# Designing a Minibinder Against CutA

How can a small helical protein hold on to a surface that water already solvates well? The site considered here, on the bacterial cation tolerance protein CutA, presents flexible charged side chains on helices, and small polar residues and exposed backbone on the neighbouring loops. Each polar group that a binder covers gives up its water and needs a well-placed partner in return.

Target sequence: MTDKIVVLVTASNARECARIARHLLDKRLIACANLIPQVRSLYHWKGKIADEKECLMLLKSSRELLPTLQTEIEKLHSYSVPEIIALPIIDGSPNYLNWIAECVGASKI

Starting binder, 78 residues: SEVLRELREAEERIERQFEDNVAEVKREHAEAVAEGESDEEYERDFIQELIGLGRKRRELLEDAREEAERRLRELAAQ

Here is the predicted structure of the unmutated complex.
């Protein structure tokens, strides 16, 4: 059982996603971000169904870093309540999972 | 009072966060314009991000003020 996770985050566009991802990479909070630049988001908002174009990103990290990830994303995000959802990685190639472990960790001074 | 001091500190933190985020978004926009990468979609996204940051600032300030008011009401009821 690995402690690695995929964190799903949506933002208003690909540039915002890239900006957030770069900050998280710089702090070694994620190993990788995959950006899906155009998703169509349909959701309940103030009694109506909103229909928006957004960017979805998949962040690879570890479970222990999730609280710090959430805090950092909330600081940077243009939404007051951003979508931040973590999914466990149930299994994967050992070399890839080990690479994630090598990339992330306590921030360096 | 401690409640009011904490509110002022939260408001200052919210403002600094907003200013920092706006400055970065504007810097990215200026770089994109200088590199000839700005088009109608990019300009729309830029405006959308600024509007979102402004709305976030307002919502965070409202939340902080409501929490402070709740705490002051609780103290007054003791």
């Amino acid at each position: 059982m690995t402690d690695k996770i995929v964190v799903l985050v949506t933002a208003s566009n690909a540039r915002e996603c890239a900006r957030i991802a770069r900050h998280l990479l710089d702090k070694r909070l994620i190993a990788c971000a995959n950006l899906i630049p155009q998703v169509r988001s349909l959701y309940h908002w103030k009694g109506k169904i909103a229909d928006e174009k957004e960017c979805l990103m998949l962040l690879k990290s570890s479970r222990e870093l999730l609280p710090t990830l959430q805090t950092e994303i909330e600081k940077l995000h243009s939404y007051s309540v951003p979508e931040i959802i973590a999914l466990p990685i149930i299994d994967g190639s050992p070399n890839y999972l080990n690479w994630i472990a090598e990339c992330v960790g306590a921030s360096k001074i | 009072s401690e409640v009011l001091r904490e509110l002022r500190e939260a408001e200052e933190r919210i403002e600094r966060q907003f200013e920092d985020n706006v400055a970065e978004v504007k810097r990215e926009h200026a770089e994109a314009v200088a590199e000839g990468e700005s088009d109608e979609e990019y300009e729309r996204d830029f405006i959308q991000e600024l509007i979102g940051l402004g709305r976030k600032r307002r919502e965070l300030l409202e939340d902080a003020r409501e929490e402070a008011e709740r705490r002051l009401r609780e103290l007054a009821a003791q």

All structures and binding outcomes described here come from computational prediction, not from experiment.

The binder meets the site with two helices. Helix 1 reaches target R19, R22, H23 and K75, while helix 2 runs from target N13 and R15 to the stretch from E74 to S80. Mutations are always in the binder, and each design is compared with the baseline, the best design up to that point.

## 1. E24->D/K56->A

E24->D/K56->A gives a poorer predicted binder. In the baseline, E24 on helix 1 lies against target R19 and hydrogen-bonds to H23. K56 on helix 2 bonds to the target backbone at E74, K75 and H77 and lies along S78, Y79 and S80. Aspartate shortens one side chain and alanine removes most of the other. The model cannot place this variant reliably, and either mutation may be responsible.

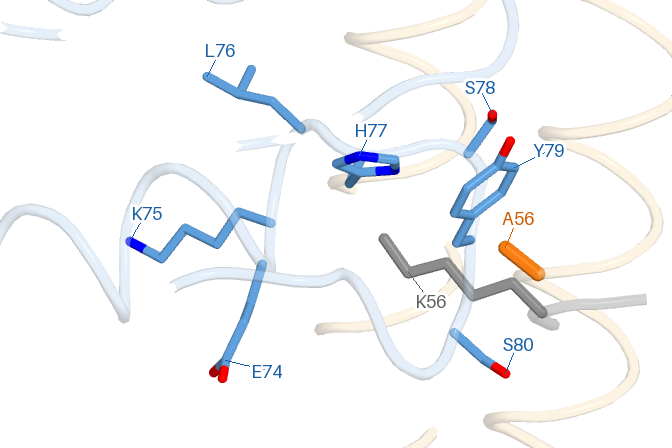
K56->A beside target residues E74 to S80, with the old side chain in gray, the new one in orange and the target in blue. Only one of the repeated predictions is pictured each time, with dashes for its possible hydrogen bonds; only those that persist from model to model count as bonds in the text.

## 2. E41->Q/L53->I

With E41->Q/L53->I, both on helix 2, predicted binding is weaker. Binder E41 has no consistent target partner, whereas L53 rests on target S78. Isoleucine branches closer to the backbone than leucine and may fit there less well, but no dependable bound structure emerges to check this.

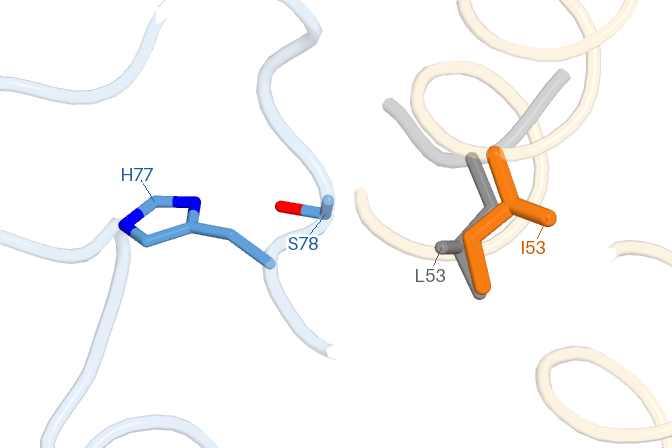
L53->I near target H77 and S78.

## 3. Y42->Q

Y42->Q leaves predicted binding essentially unchanged. The tyrosine on helix 2 lies against target R15, which glutamine only grazes, and binder E24 also loses contact with target H23. These contacts appear dispensable in this setting. The starting design remains the baseline.

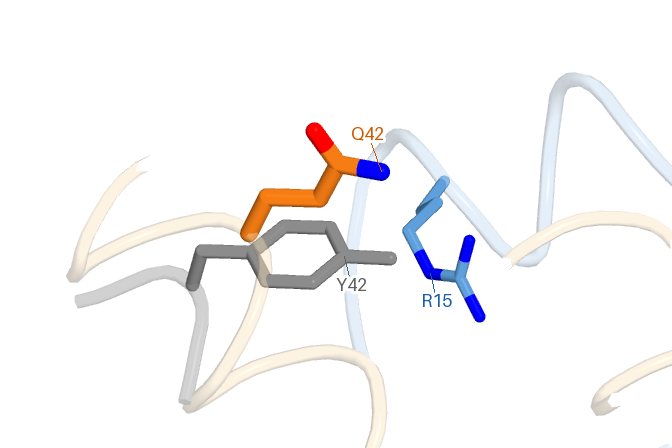
Y42->Q next to target R15.

## 4. Q17->N/Y42->Q

Q17->N/Y42->Q is a better predicted binder and becomes the baseline. On helix 1, Q17 simply leans on target K75, while the shorter asparagine hydrogen-bonds to its backbone. Binder Q42 now forms a hydrogen bond with target R15, and D45 gains a backbone hydrogen bond with target N13. Since Y42->Q alone is neutral, N17 probably makes the difference, by itself or in cooperation with Q42.

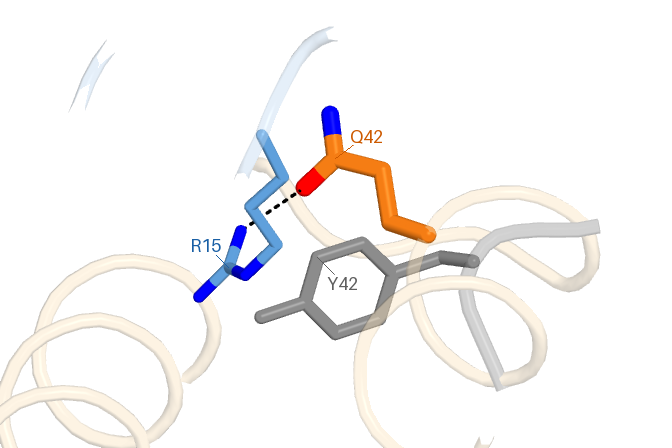
Y42->Q, from the paired mutation, with target R15.

## 5. N17->R/E49->P

Predicted binding is weaker for N17->R/E49->P, and the binder's position becomes uncertain. Arginine replaces the short amide that reaches the backbone of target K75 and puts a positive charge near that lysine. Proline removes the salt bridge from binder E49 to target R19 and, lacking a backbone NH, is likely to distort helix 2. Either could explain the loss.

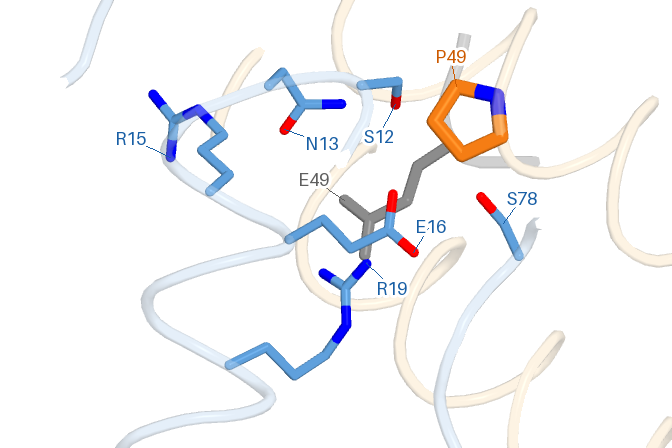
E49->P among target S12, N13, R15, E16, R19 and S78.

## 6. I51->Q

I51->Q makes no appreciable difference to predicted binding and is not kept. Neither side chain at this helix 2 position engages the target consistently. Contacts shift elsewhere, including new salt bridges from binder E28 to target R15 and R19, but they bring no net benefit.

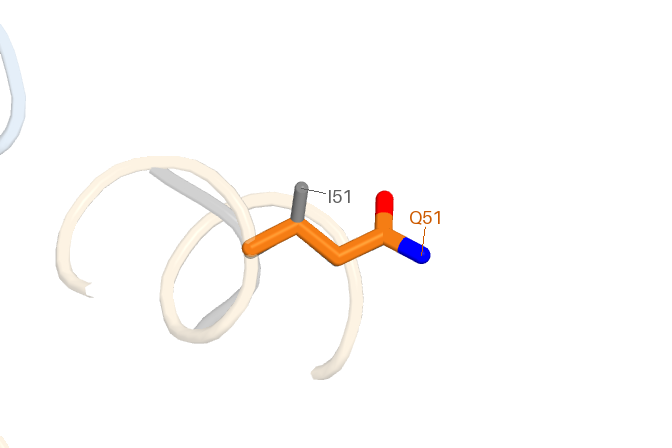
I51->Q, with no target residue near enough to be drawn.

## 7. E49->T/L53->Y

The pair E49->T/L53->Y yields a better predicted binder, which becomes the baseline. Binder E49 forms a salt bridge with target R19 but sits close to the like charge of target E16. Neutral threonine removes that conflict and hydrogen-bonds to target N13, while binder E28 now pairs with R19.

Tyrosine at 53 keeps leucine's contact with target S78, extends it to H77 and hydrogen-bonds to the backbone of L76. Both mutations make chemical sense, and their contributions cannot be separated.

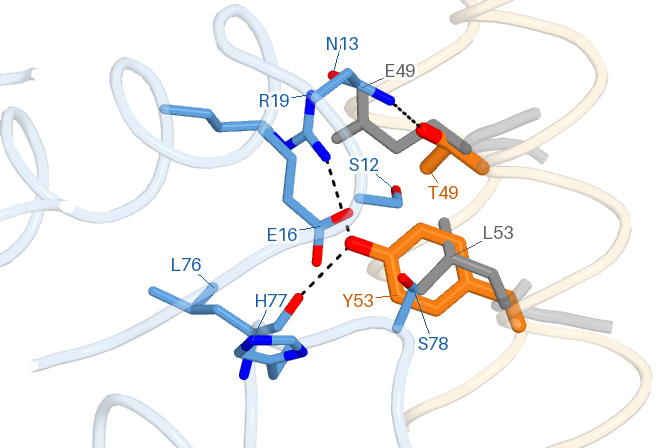
E49->T/L53->Y with target N13, E16, R19 and L76 to S78.

## 8. E41->Q/K56->F

E41->Q/K56->F is a much poorer predicted binder, with no trustworthy bound arrangement. Binder E41 only brushes target Q38. K56, in contrast, bonds to the target backbone at E74, K75 and H77, where a helix ends and carbonyl oxygens can welcome an ammonium group. Phenylalanine cannot donate such bonds. Losing the lysine is the likelier cause, although neither mutation is tested alone.

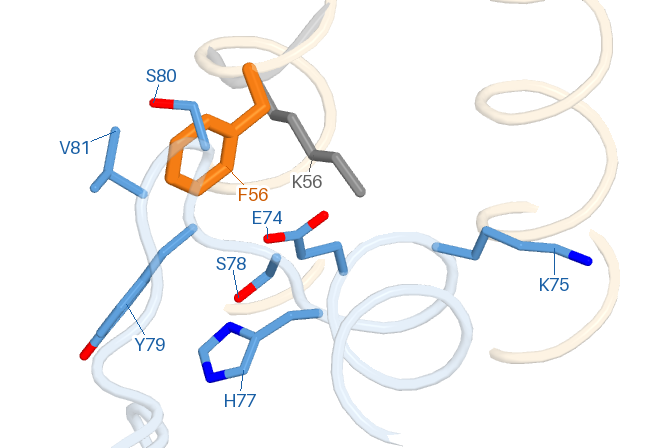
K56->F, overlaid on the earlier design's pose, beside target E74, K75 and H77 to V81.

## 9. V25->Y

V25->Y makes predicted binding stronger and is carried forward. Valine on helix 1 touches target R19, whereas the larger tyrosine lies against both R15 and R19. An aromatic ring offers a broad surface for arginine's flat guanidinium group and aliphatic stem, which plausibly explains the gain. Binder H29 also acquires a hydrogen bond to target R15, though Q42 no longer rests against it.

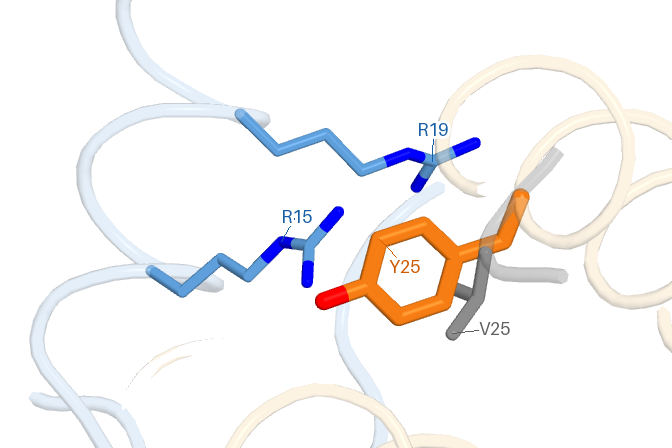
V25->Y with target R15 and R19.

## 10. E43->Q/F46->L

For E43->Q/F46->L, predicted binding is weaker. Both original helix 2 residues make only glancing contact with target R15, which L46 retains and Q43 loses. Such small changes do not readily explain the result. Removing a negative charge near the arginine may matter, as may altered packing within the binder.

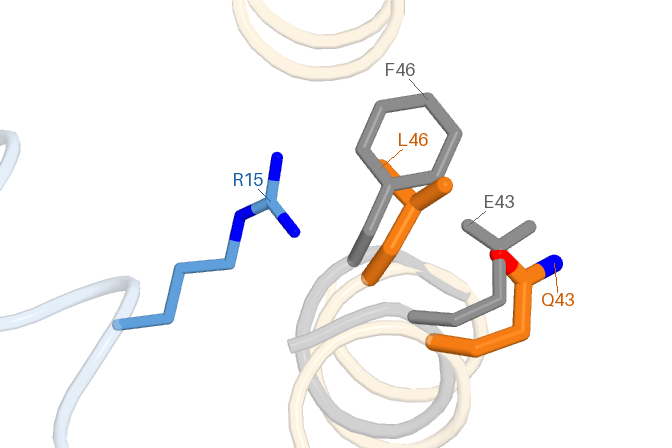
E43->Q/F46->L near target R15.

## 11. N17->D/N21->Y

N17->D/N21->Y produces a poorer predicted binder. Both helix 1 asparagines hydrogen-bond to the backbone of target K75. Aspartate, which lacks the amide NH2 donor, loses steady contact, and tyrosine merely rests against K75. Binder Q42 also loses its bond to target R15. New contacts elsewhere, such as binder F46 against R15, apparently fail to compensate.

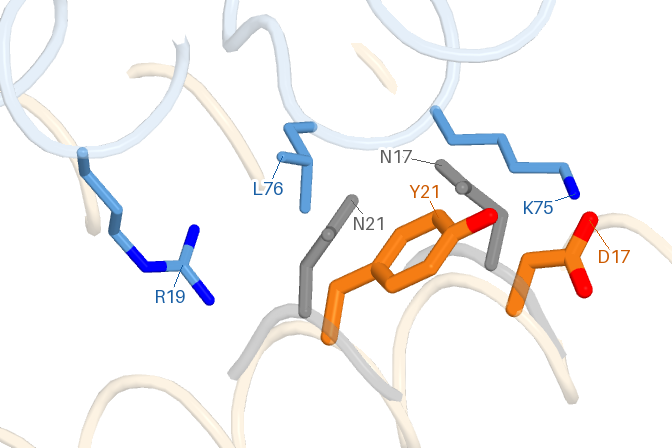
N17->D/N21->Y with target R19, K75 and L76.

## 12. N21->A/E28->D

Predicted binding is much weaker with N21->A/E28->D, both on helix 1. Aspartate keeps the salt bridge to target R19, though it no longer lies along that side chain. Alanine gives up the bond to the backbone of target K75, and binder N17 and K56 lose theirs too, as does Q42 with target R15. The bonds around K75 may depend on one another, but shortening E28 could also shift the binder.

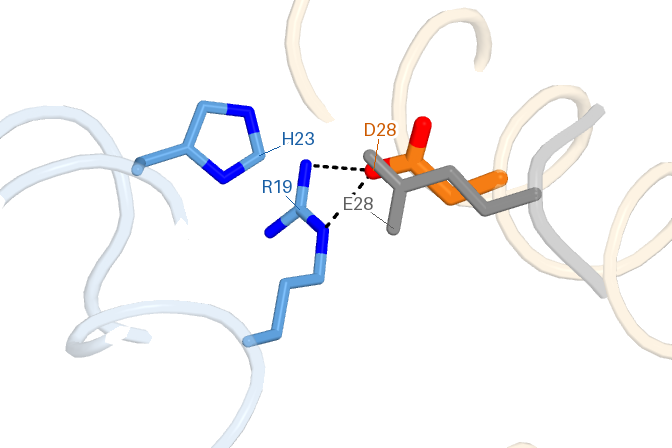
E28->D near target R19 and H23.

## 13. E19->V/S38->V

E19->V/S38->V is a better predicted binder and takes over as the baseline. Binder position 19, on helix 1, has no consistent target contact before or after. In the binder's loop, V38 just reaches target R15, where serine has no steady contact. Binder Q42 trades its hydrogen bond to R15 for packing, and D45 bonds to the R15 backbone. The mutated residues' own contacts explain little, so the benefit may be indirect.

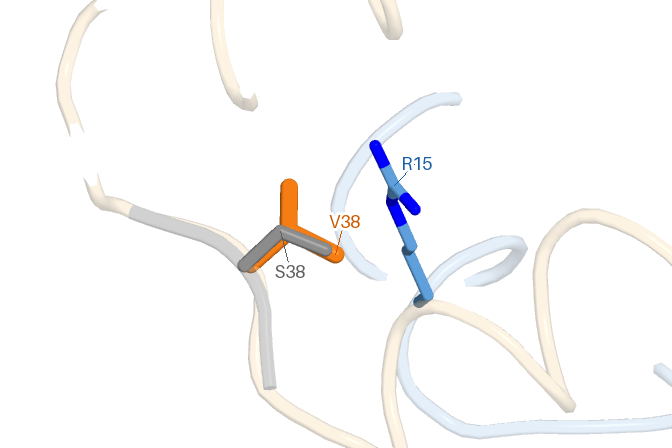
S38->V next to target R15.

## 14. E43->A

E43->A alone makes predicted binding much weaker, although this helix 2 glutamate scarcely touches target R15. Binder Y25 and H29 lose their hydrogen bonds to R15, and N17 loses its bond to the backbone of target K75. A new bond from binder N21 to target R19 does not offset this. E43 may help position R15 through its charge, or support the binder's own shape.

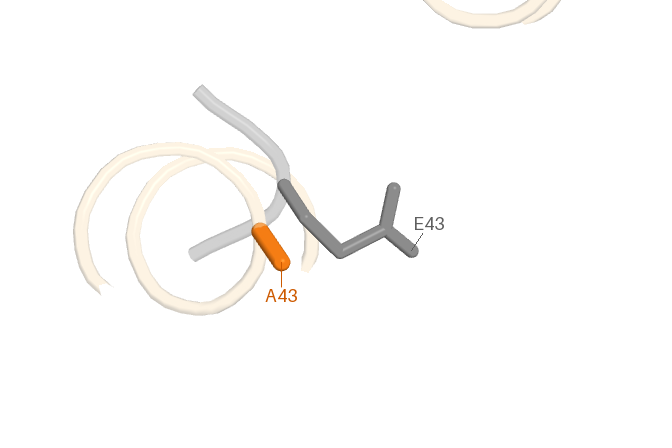
E43->A, with no target residue close enough to appear.

## 15. E28->Q/E43->Q

E28->Q/E43->Q is a far poorer predicted binder, and the model finds no convincing placement for it. Binder E28 forms a salt bridge with target R19, and E43 lies at the fringe of target R15. Glutamine preserves size while removing charge, so the result suggests that negative charge near these arginines matters, without showing which position matters more.

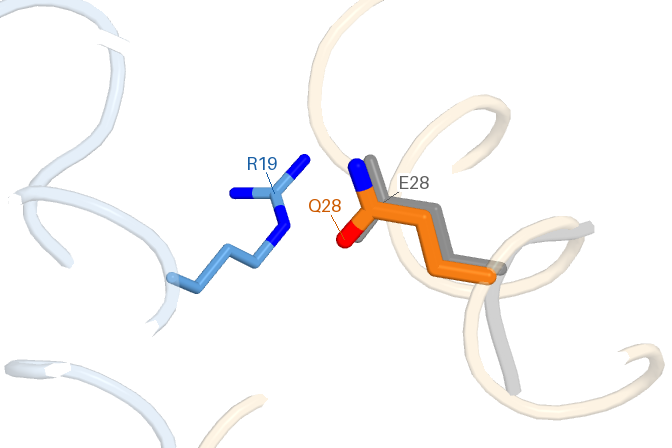
E28->Q, overlaid on the earlier design's pose, beside target R19.

## 16. D45->E/Y53->L

With D45->E/Y53->L on helix 2, predicted binding is much weaker. The longer glutamate still contacts target N13 and R15 but loses aspartate's bond to the R15 backbone. Leucine still rests on target S78 but cannot make tyrosine's hydrogen bonds to R19 and the L76 backbone. Binder Y25 and T49 also lose bonds to target R15 and E16, respectively. Retained packing seems unable to replace these polar contacts.

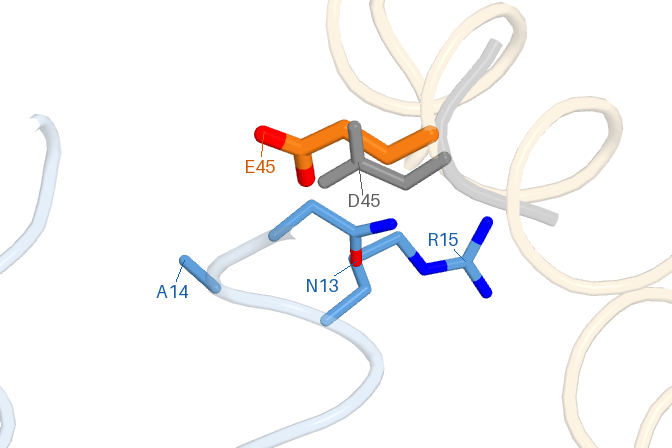
D45->E with target N13, A14 and R15.

## The resulting binder

Design 13 is the best overall. It carries Q17->N/E19->V/V25->Y/S38->V/Y42->Q/E49->T/L53->Y and is a far better predicted binder than the starting design, with a confidently modelled interface.

Final sequence: SEVLRELREAEERIERNFVDNVAEYKREHAEAVAEGEVDEEQERDFIQTLIGYGRKRRELLEDAREEAERRLRELAAQ

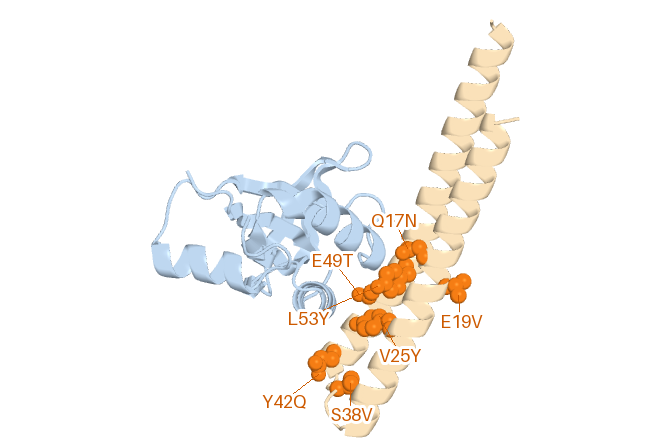
The final complex, with the target in pale blue, the binder in pale orange and the side chains that differ from the start as orange spheres.

## What this target wants

Along the target backbone from E74 to H77, the predictions favor well-placed hydrogen-bond donors: asparagine at binder positions 17 and 21, lysine at 56 and tyrosine at 53. Binder E59 and L60 extend this patch to target S80.

Around target R15 and R19, they favor an aromatic side chain at binder position 25 and glutamate at 28 and 43, with E24, H29 and Q42 adding polar contacts. Beside target N13 and E16, the preferred arrangement has a short aspartate at binder position 45 and a small, neutral threonine at 49, with Q48 also bonding to N13.

The predictions argue against removing the backbone-binding donors, neutralizing the acids near the arginines, or putting proline into helix 2, and an acid close to target E16 appears unhelpful. Most of this evidence comes from paired mutations, so it is firmest for two positions tested alone: keep binder Y25, and do not trim E43 to alanine, however little it seems to touch the target.